Substitutions in a nanobody against an HTH marR-type domain-containing protein

The target was an HTH marR-type domain-containing protein from Betaproteobacteria.

Target sequence: MRSSILRMRNNSSPDAASTGPTGKHSPRLFNLLSQARQNLFRSADAVFTSELGYSGTQVVALFVLKSEEGCQLKDLGRLLQLKNSAVTGLVSRMEENGLIVRGQSALDARAGSLQLSPRGQQVLAAALPVLDSLNAQLKHGFSEEELAVVARFLIHAAGLRFHQDHPPSTTPQEQDHAST

Starting nanobody, numbered sequentially along the chain: EVQLVESGGGLVQAGGSLRLFCAASGFTFSSYIMAWLRQAPGKRREWVADIISKGTTNYADSVKDRFTISRDNAKNTVSLQMNSLKPEDTAIYFCARYDADKILLSLFVRRPLFYWGQGTQVTVSS

Structure prediction before any mutation:
Amino acid sequence: MRSSILRMRNNSSPDAASTGPTGKHSPRLFNLLSQARQNLFRSADAVFTSELGYSGTQVVALFVLKSEEGCQLKDLGRLLQLKNSAVTGLVSRMEENGLIVRGQSALDARAGSLQLSPRGQQVLAAALPVLDSLNAQLKHGFSEEELAVVARFLIHAAGLRFHQDHPPSTTPQEQDHAST
Amino acid sequence: EVQLVESGGGLVQAGGSLRLFCAASGFTFSSYIMAWLRQAPGKRREWVADIISKGTTNYADSVKDRFTISRDNAKNTVSLQMNSLKPEDTAIYFCARYDADKILLSLFVRRPLFYWGQGTQVTVSS
């Protein structure tokens, strides 16, 4: 069976020079993935900033909060995969921008509960057509069948752990108890 | 709340058959690509089969012609018919939802967002 992953539809990579000195096989997929992610992140961030006035990370946080309204700051950090200091900074900036508010009461055991403000809901609503346009541009020229293969590949790659192409004498297989 | 609940696992002799089911709720099921993944002891989770919204299927080479994925959009279910089972098919089997629309959001987080259930054990004895 031919894997659709091996049939790349776009010859958009400019780097024919990806052949390594010891490799007989160029890891062009690594370069393509890295370039695609970096370019898409910067391009999407620029569009969100230009159209909405907020960074892509702030816009993404609004999407997450819409589905997880009332969550704690630690929960938002976990969902965004940010360390505590980074999520604290993000939340502070979003509060300063009027996008979110914290839940409070005299008896509030949930201090730090995060809610979208009316301004945050307006920005999120404005972000939807921007996101739809970006998704449409990303998918352009590809069928659902082709995009399913791409999605499968990306999920596979995100979970992949490489095995060493090993000399037999390496000792990591003799795992000791001091490895914490 | 999104839920995927797998069932139908068990112990079966080599050469036998099992049918797995996945009950889905909390989302518009018919709009999503659905998949089965599996994880054998000591190995990473691997893709087994998927089925797109309109019903087209794909299979890993190791299960092709033995396994059949299907979906029932009226009942919000995905199933996996597994025939001619081998000991190497022993694994926890997971129902998964691919979310292509969340791929763009994953550009701003360290890991993509997708959902899969708790799994159902399949054990194939020789």
């Amino acid at each position: 069976m031919r894997s659709s992953i091996l049939r790349m539809r776009n010859n958009s990579s400019p780097d024919a020079a990806s052949t390594g000195p010891t490799g007989k096989h160029s890891p062009r997929l690594f370069n393509l993935l890295s370039q695609a992610r970096q370019n898409l992140f910067r391009s999407a961030d620029a569009v969100f900033t230009s159209e909405l006035g907020y960074s892509g990370t702030q816009v993404v946080a609004l999407f997450v909060l819409k589905s997880e309204e009332g969550c704690q700051l630690k929960d938002l950090g976990r969902l965004l995969q940010l360390k505590n200091s980074a999520v604290t900074g993000l939340v502070s900036r979003m509060e300063e921008n009027g996008l979110i508010v914290r839940g409070q009461s005299a008896l509030d055991a949930r201090a730090g509960s995060l809610q979208l403000s009316p301004r945050g809901q307006q920005v999120l609503a404005a972000a939807l057509p921007v996101l739809d346009s970006l998704n449409a541009q990303l998918k352009h020229g590809f069928s659902e069948e082709e995009l399913a293969v791409v999605a499968r590949f990306l999920i596979h790659a995100a979970g992949l752990r490489f095995h060493q192409d090993h000399p037999p004498s390496t000792t990591p297989q003799e795992q000791d108890h001091a490895s914490t | 709340e999104v839920q995927l609940v797998e069932s139908g696992g068990g112990l079966v002799q080599a050469g036998g058959s099992l049918r797995l089911f996945c009950a889905a709720s909390g989302f518009t099921f018919s709009s999503y690509i659905m998949a089965w993944l599996r994880q054998a002891p000591g190995k990473r989770r691997e893709w087994v089969a998927d089925i797109i919204s309109k019903g087209t299927t794909n299979y890993a080479d190791s299960v092709k012609d033995r396994f059949t994925i299907s979906r029932d959009n009226a009942k919000n279910t995905v199933s996996l018919q597994m025939n001619s089972l081998k000991p190497e098919d022993t694994a926890i089997y997971f129902c998964a939802r691919y979310d292509a629309d969340k791929i763009l959001l994953s550009l701003f987080v360290r890991r993509p967002l997708f959902y899969w259930g708790q799994g159902t054990q399949v054990t194939v004895s020789s």

All structures and outcomes reflect how a structure prediction model saw the interface, and none was measured in a laboratory.

The first variant carried Tyr59Trp in the binder's CDR2, where the tyrosine had no consistent contact with the target. Predicted binding was essentially unchanged, and the starting design was retained. The variant could not be placed reliably, so the tryptophan's contacts remained unknown.

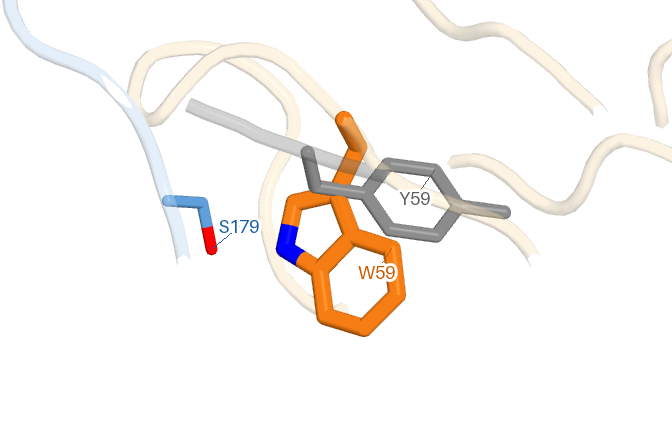
Tyr59Trp with target Ser179, showing the old side chain in gray, the new one in orange and the target residue in blue. The close-ups each come from a single predicted structure, whose polar contacts are dashed; only those that persist from model to model count as bonds in the text.

Ile52His replaced a CDR2 isoleucine that rested against Glu144 and Glu145 on a target helix. By the model, this variant was less likely to bind than the starting design, and it was dropped. No dependable pose emerged. Isoleucine may have fitted against the hydrocarbon stems of the glutamates better than a flat, polar ring could.

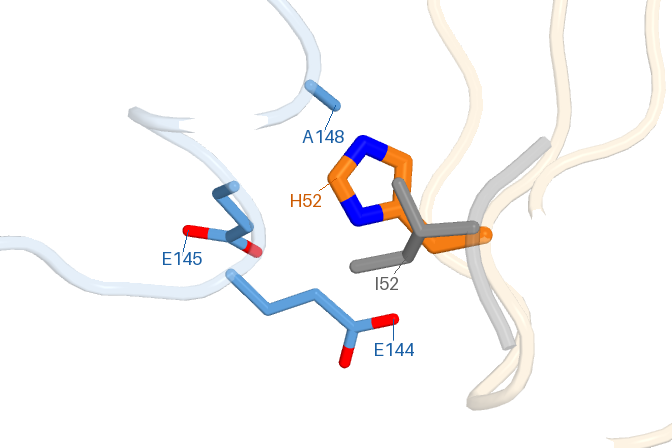
Ile52His, overlaid on the earlier design's pose, with target Glu144, Glu145 and Ala148.

Leu107Ile/Phe108Gln changed adjacent CDR3 residues. Leu107 touched target Arg37, Leu40 and Phe41 and made a backbone hydrogen bond to Arg37, while Phe108 lay among target Phe41, Ala44, Asp45, Phe48, Gly56 and Val60. The predicted effect was negative, and neither substitution was kept. The model did not settle on a pose. A polar amide would probably suit this largely nonpolar pocket poorly, although the altered branching at 107 could also have contributed.

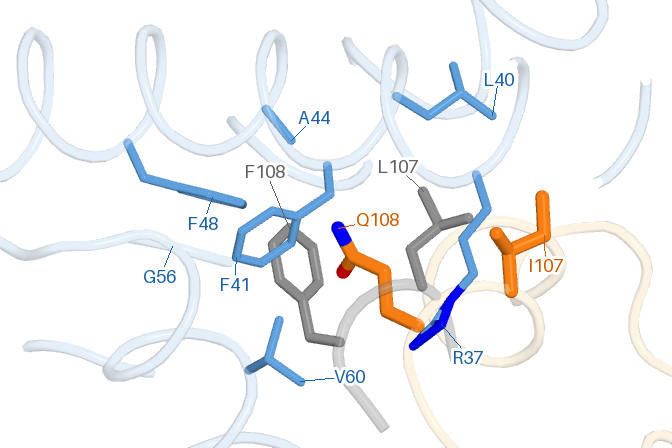
Leu107Ile/Phe108Gln with target Arg37, Leu40, Phe41, Ala44, Phe48 and Val60.

In Ala100Leu/Leu104Ile, also in CDR3, the original alanine had no regular partner, and the original leucine met target Leu131, Leu134 and Asn135. The pair was predicted to strengthen binding, making this the best design so far. Leu100 reached target Leu147, and Ile104 kept its predecessor's contacts while adding a backbone hydrogen bond to Asn135. Binder Ile103 also gained a backbone hydrogen bond to Asn135 and a contact with target Lys139. Extra nonpolar burial and a better-seated loop were plausible causes, but neither substitution was tested alone.

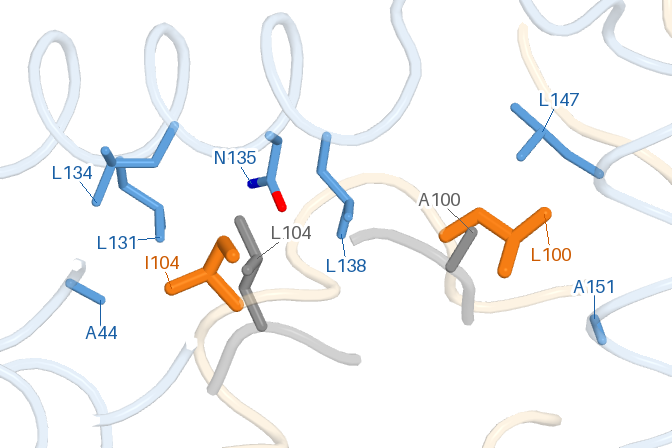
Ala100Leu/Leu104Ile with target Leu131, Leu134, Asn135, Leu147 and Ala151.

Tyr98Leu/Phe108Thr exchanged two aromatic residues in CDR3. Tyr98 had touched target Ala148 and Ala151, and Phe108 target Phe41, Ala44, Gly56 and Val60. The model rated the variant less likely to bind than the best design so far, and it was set aside. Leu98 retained only Ala151, and Thr108 only Phe41. The pose shifted, with binder Arg111 gaining a hydrogen bond to target Ser67 and binder Asp50 losing its salt bridge to target Arg152. The smaller side chains probably left their sites underfilled.

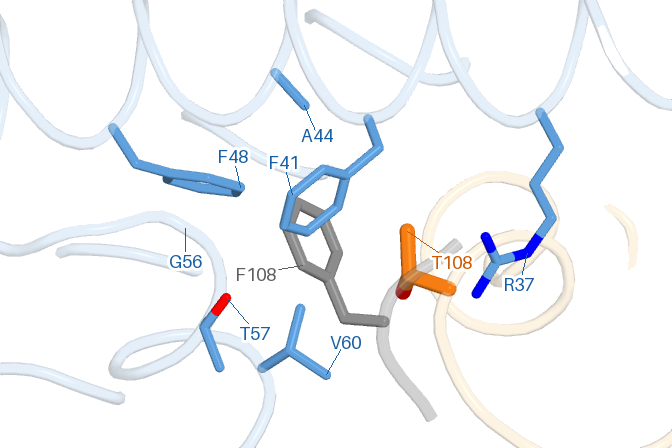
Phe108Thr with target Phe41, Ala44, Phe48, Gly56 and Val60.

Arg111Ile altered a CDR3 arginine that had no persistent target contact. It was predicted to strengthen binding greatly and was carried forward. Ile111 likewise had no persistent partner. Elsewhere, binder Thr56 and Leu100 gained contacts with target Glu145 and Ala151, respectively, while binder Asp50 lost its salt bridge and Ile103 its links to target Asn135 and Lys139. These mixed changes did not explain so large a gain, which may have arisen from the loop's conformation or reduced positive charge.

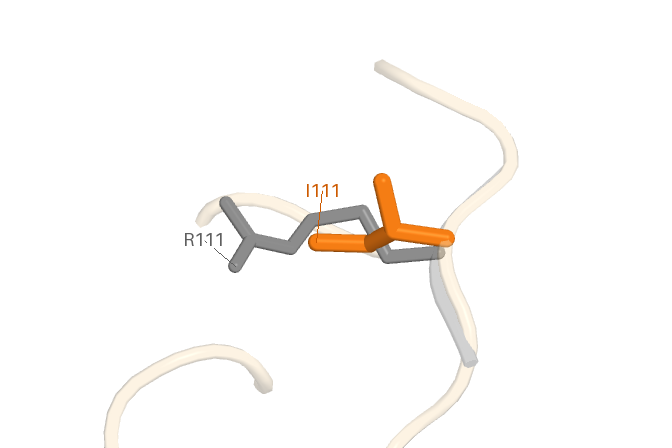
Arg111Ile, with no target residue near enough to be drawn.

Ile33Gly was made in CDR1, where the isoleucine lay against target Glu144 and Ala148. Its predicted effect was strongly negative, so isoleucine stayed. Gly33 only grazed Glu144, and binder Thr56 lost target Glu145, although binder Arg110 gained a hydrogen bond to target Gln81. Removing the side chain probably left a gap against the helix and may have loosened the loop.

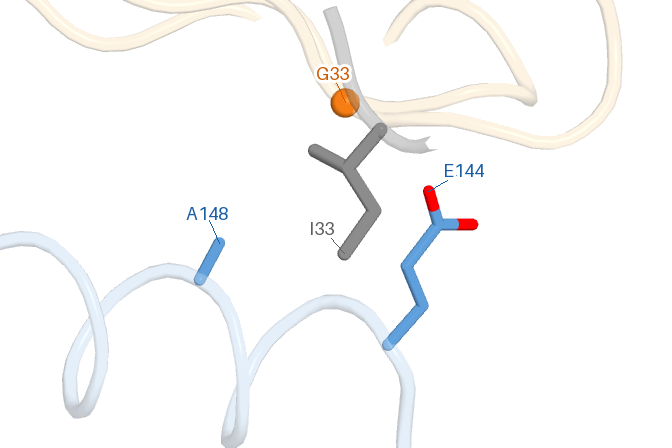
Ile33Gly with target Glu144 and Ala148.

Asp101Asn/Val109Ala/Phe114Asp spanned CDR3. Asp101 formed a salt bridge with target Lys139 and a backbone hydrogen bond to target Asn135. Val109 touched target Val60, Val64, Leu79 and Leu80, and Phe114 touched target Ile155. The variant was more likely to bind, by the model, and became the best design so far. Asn101 kept the backbone bond and hydrogen-bonded to Lys139, Ala109 touched only Leu80, and Asp114 still met Ile155. The binder's framework Arg44 gained a hydrogen bond to the backbone of target Gly159. Binder Arg110 and Leu113 gained packing against target Leu79 and Ile155, respectively, while binder Tyr98 lost target Ala148. Smaller side chains may have let their neighbors settle closer, but no single substitution could be credited.

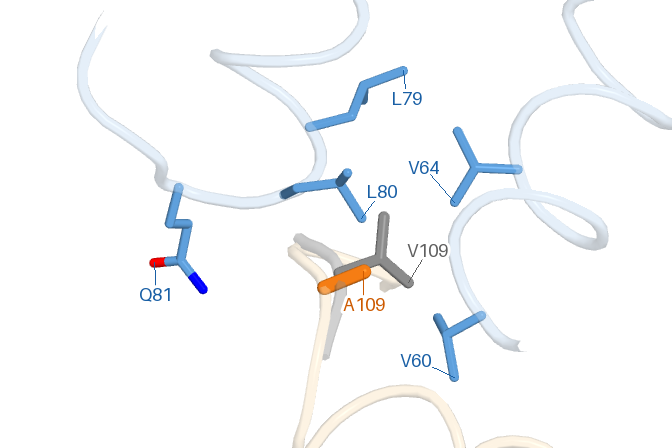
Val109Ala with target Val60, Val64, Leu79, Leu80 and Gln81.

Tyr98Phe/Asp114Ile changed two CDR3 residues that contacted target Ile155, the tyrosine also reaching target Ala151 and Arg152. The predicted effect was neutral, and the pair was not adopted. Phe98 kept Ala151 and Ile155, and Ile114 kept Ile155, but binder Leu113 lost its contacts and Arg44 its hydrogen bond. Greater hydrophobicity here apparently offered no net advantage.

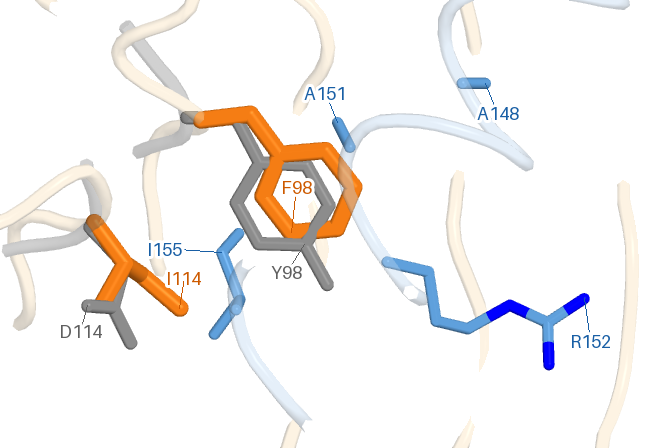
Tyr98Phe/Asp114Ile with target Ala148, Ala151, Arg152 and Ile155.

Asn58Asp placed a negative charge at a CDR2 position with no regular target contact. The model found this variant about as likely to bind as the best design so far, which was retained. Asp58 formed a salt bridge with target Arg152, while binder Arg44 lost its hydrogen bond and Arg110 its packing against target Leu79. Those losses, or the cost of desolvating the charges, may have offset the new pairing.

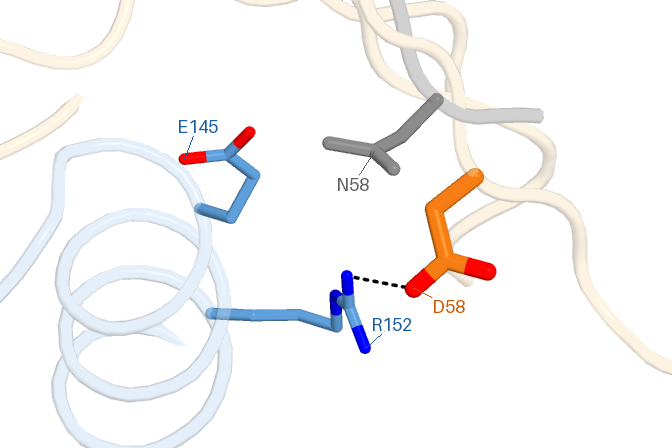
Asn58Asp with target Glu145 and Arg152.

Ala109Trp/Arg110Tyr introduced adjacent aromatic residues into CDR3. Ala109 had touched target Leu80, and Arg110 had lain against target Leu79 and Gln81, with a hydrogen bond between its backbone and that of Leu79. Binding was predicted to weaken sharply, and the variant was discarded. It had no reliable pose, but the rings may have been too bulky for the loop to stay close to this helix end.

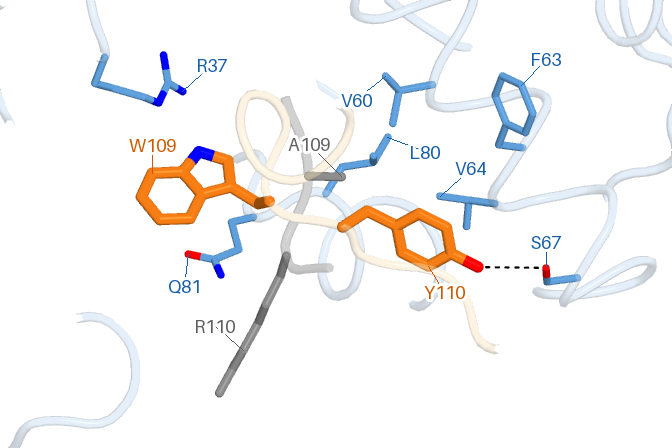
Ala109Trp/Arg110Tyr with target Val60, Phe63, Val64, Leu80 and Gln81.

Ile103Val shortened a CDR3 side chain that touched target Leu138 and Leu154. Predicted binding stayed about the same, and isoleucine was kept. Val103 reached only Leu138, suggesting that the contact with Leu154 contributed little.

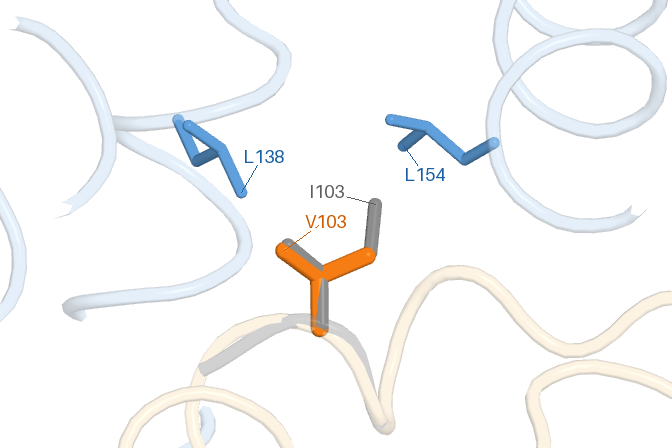
Ile103Val with target Leu138 and Leu154.

Ile104Tyr/Leu107Trp enlarged two CDR3 residues. Ile104 sat against target Phe48, Leu131 and Leu134, and Leu107 against target Arg37, Leu40 and Phe41, with its backbone bonded to Arg37. By the model, the variant was far less likely to bind, and it was not retained. Its placement was uncertain. One or both rings probably exceeded the room available between the target helices.

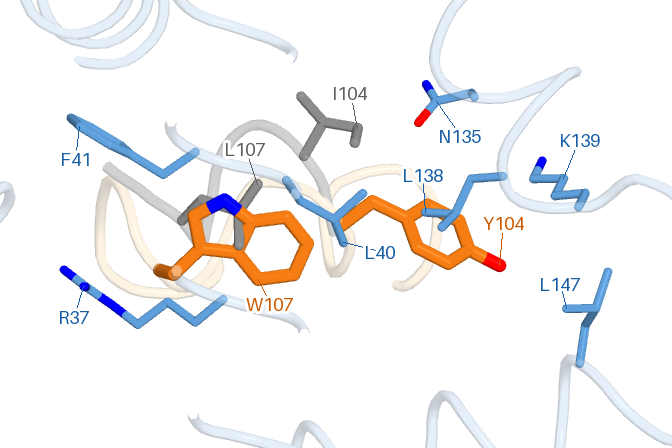
Ile104Tyr/Leu107Trp with target Arg37, Leu40, Phe41, Asn135 and Leu138.

Thr56Ile/Leu107Arg/Ile111Gly involved CDR2 and CDR3. Thr56 touched target Glu145, Leu107 occupied its site at target Arg37, Leu40 and Phe41, and Ile111 now brushed target Val60 and Val64. A strongly negative effect was predicted, and the variant was dropped. In a shifted pose, Ile56 still met Glu145, Gly111 had no lasting contact, and Arg107 lay near the like-charged Arg37, without the backbone bond or the Leu40 contact. Binder Ile104 lost target Phe48, and binder Phe108 lost target Phe41 and Ala44. Charge repulsion was a plausible cause, although added flexibility from glycine could not be excluded.

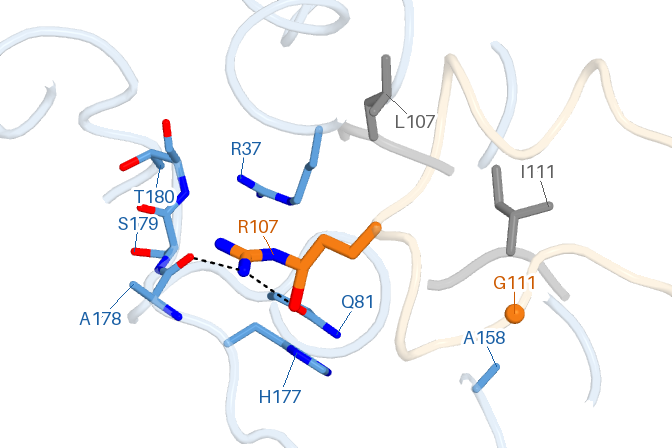
Leu107Arg/Ile111Gly with target residues including Arg37, Gln81 and Ala158.

Ser53Asp/Ala109Val replaced a CDR2 serine that hydrogen-bonded to target Glu144 through both backbone and side chain, along with the CDR3 alanine beside target Leu80. The pair was predicted to weaken binding greatly and was not kept. Asp53 made no stable contact and binder Ile33 also lost Glu144, whereas Val109 still touched Leu80. Because earlier designs had accommodated valine at 109, lost hydrogen bonds and repulsion from Glu144 seemed the likelier explanation, though the substitutions were not separated.

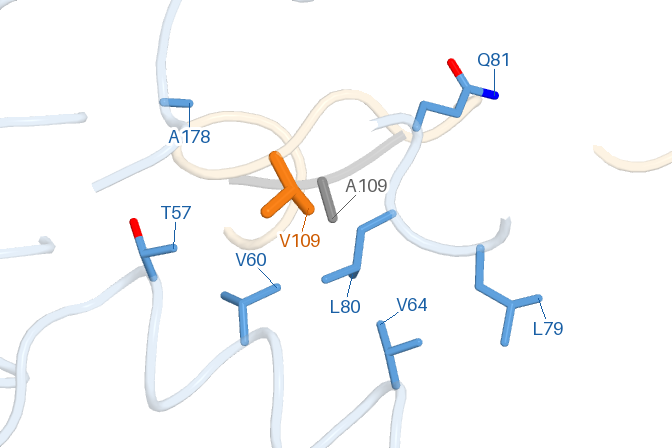
Ala109Val with target Val60, Val64, Leu79 and Leu80.

Ile103Tyr/Ile104Val changed neighboring CDR3 isoleucines, the first touching target Leu138 and Leu154 and the second target Phe48, Leu131 and Leu134. The model judged the variant much less likely to bind, so both isoleucines remained. Tyr103 touched only Leu138, while Val104 kept the former contacts and added target Asn135. Binder Leu107 and Arg110 lost packing against target Arg37 and Leu79, respectively, and binder Arg44 lost its hydrogen bond. Redistributing bulk may have disturbed the seating of the rest of the loop.

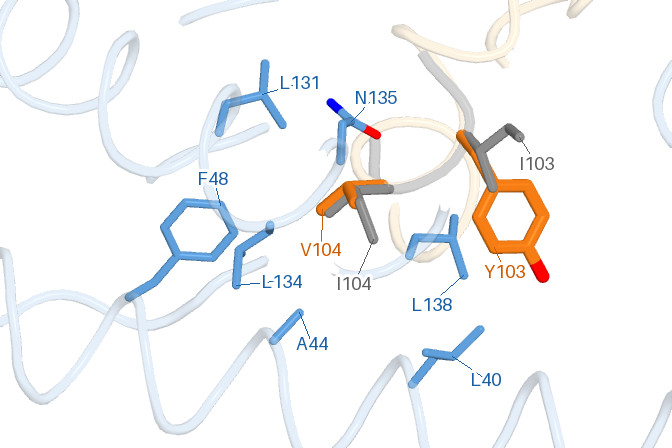
Ile103Tyr/Ile104Val with target Phe48, Leu131, Leu134, Asn135 and Leu138.

The best design overall carried Ala100Leu/Asp101Asn/Leu104Ile/Val109Ala/Arg111Ile/Phe114Asp. Its interface was modelled with confidence, and it was predicted to be far more likely to bind than the starting design.

Final sequence: EVQLVESGGGLVQAGGSLRLFCAASGFTFSSYIMAWLRQAPGKRREWVADIISKGTTNYADSVKDRFTISRDNAKNTVSLQMNSLKPEDTAIYFCARYDLNKIILSLFARIPLDYWGQGTQVTVSS

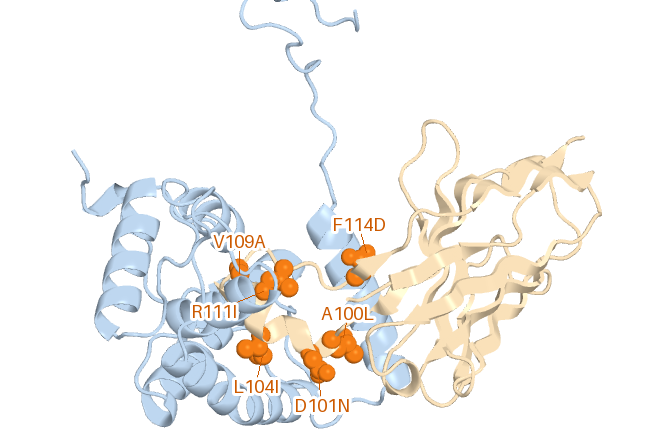
The final complex, with the target in pale blue, the binder in pale orange and side chains that differ from the start as orange spheres.

Taken together, the predictions favored a CDR3 presenting closely sized nonpolar side chains to the target's helices. These included an aromatic ring at binder position 108 against target Phe41, Ala44 and Val60, and leucine at 107 beside target Leu40 and Phe41. Aliphatic residues at 100, 103, 104 and the unvaried 105 covered the target's leucine-rich surface from Leu131 to Leu154. In CDR1 and CDR2, the model favored isoleucine at 33 and 52 and a small, neutral hydrogen-bond donor at 53, all near target Glu144. Isoleucine was strongly preferred to arginine at 111 despite little direct contact. Leu100, Asn101, Ile104 and Ala109 were supported only in combinations, and position 114 appeared tolerant.

The predictions argued against glycine at binder position 33 and histidine at 52. On the less direct evidence of combined substitutions, they also disfavored smaller polar residues at 108, large rings at 103, 104, 107, 109 and 110, and like charges facing target Arg37 or Glu144.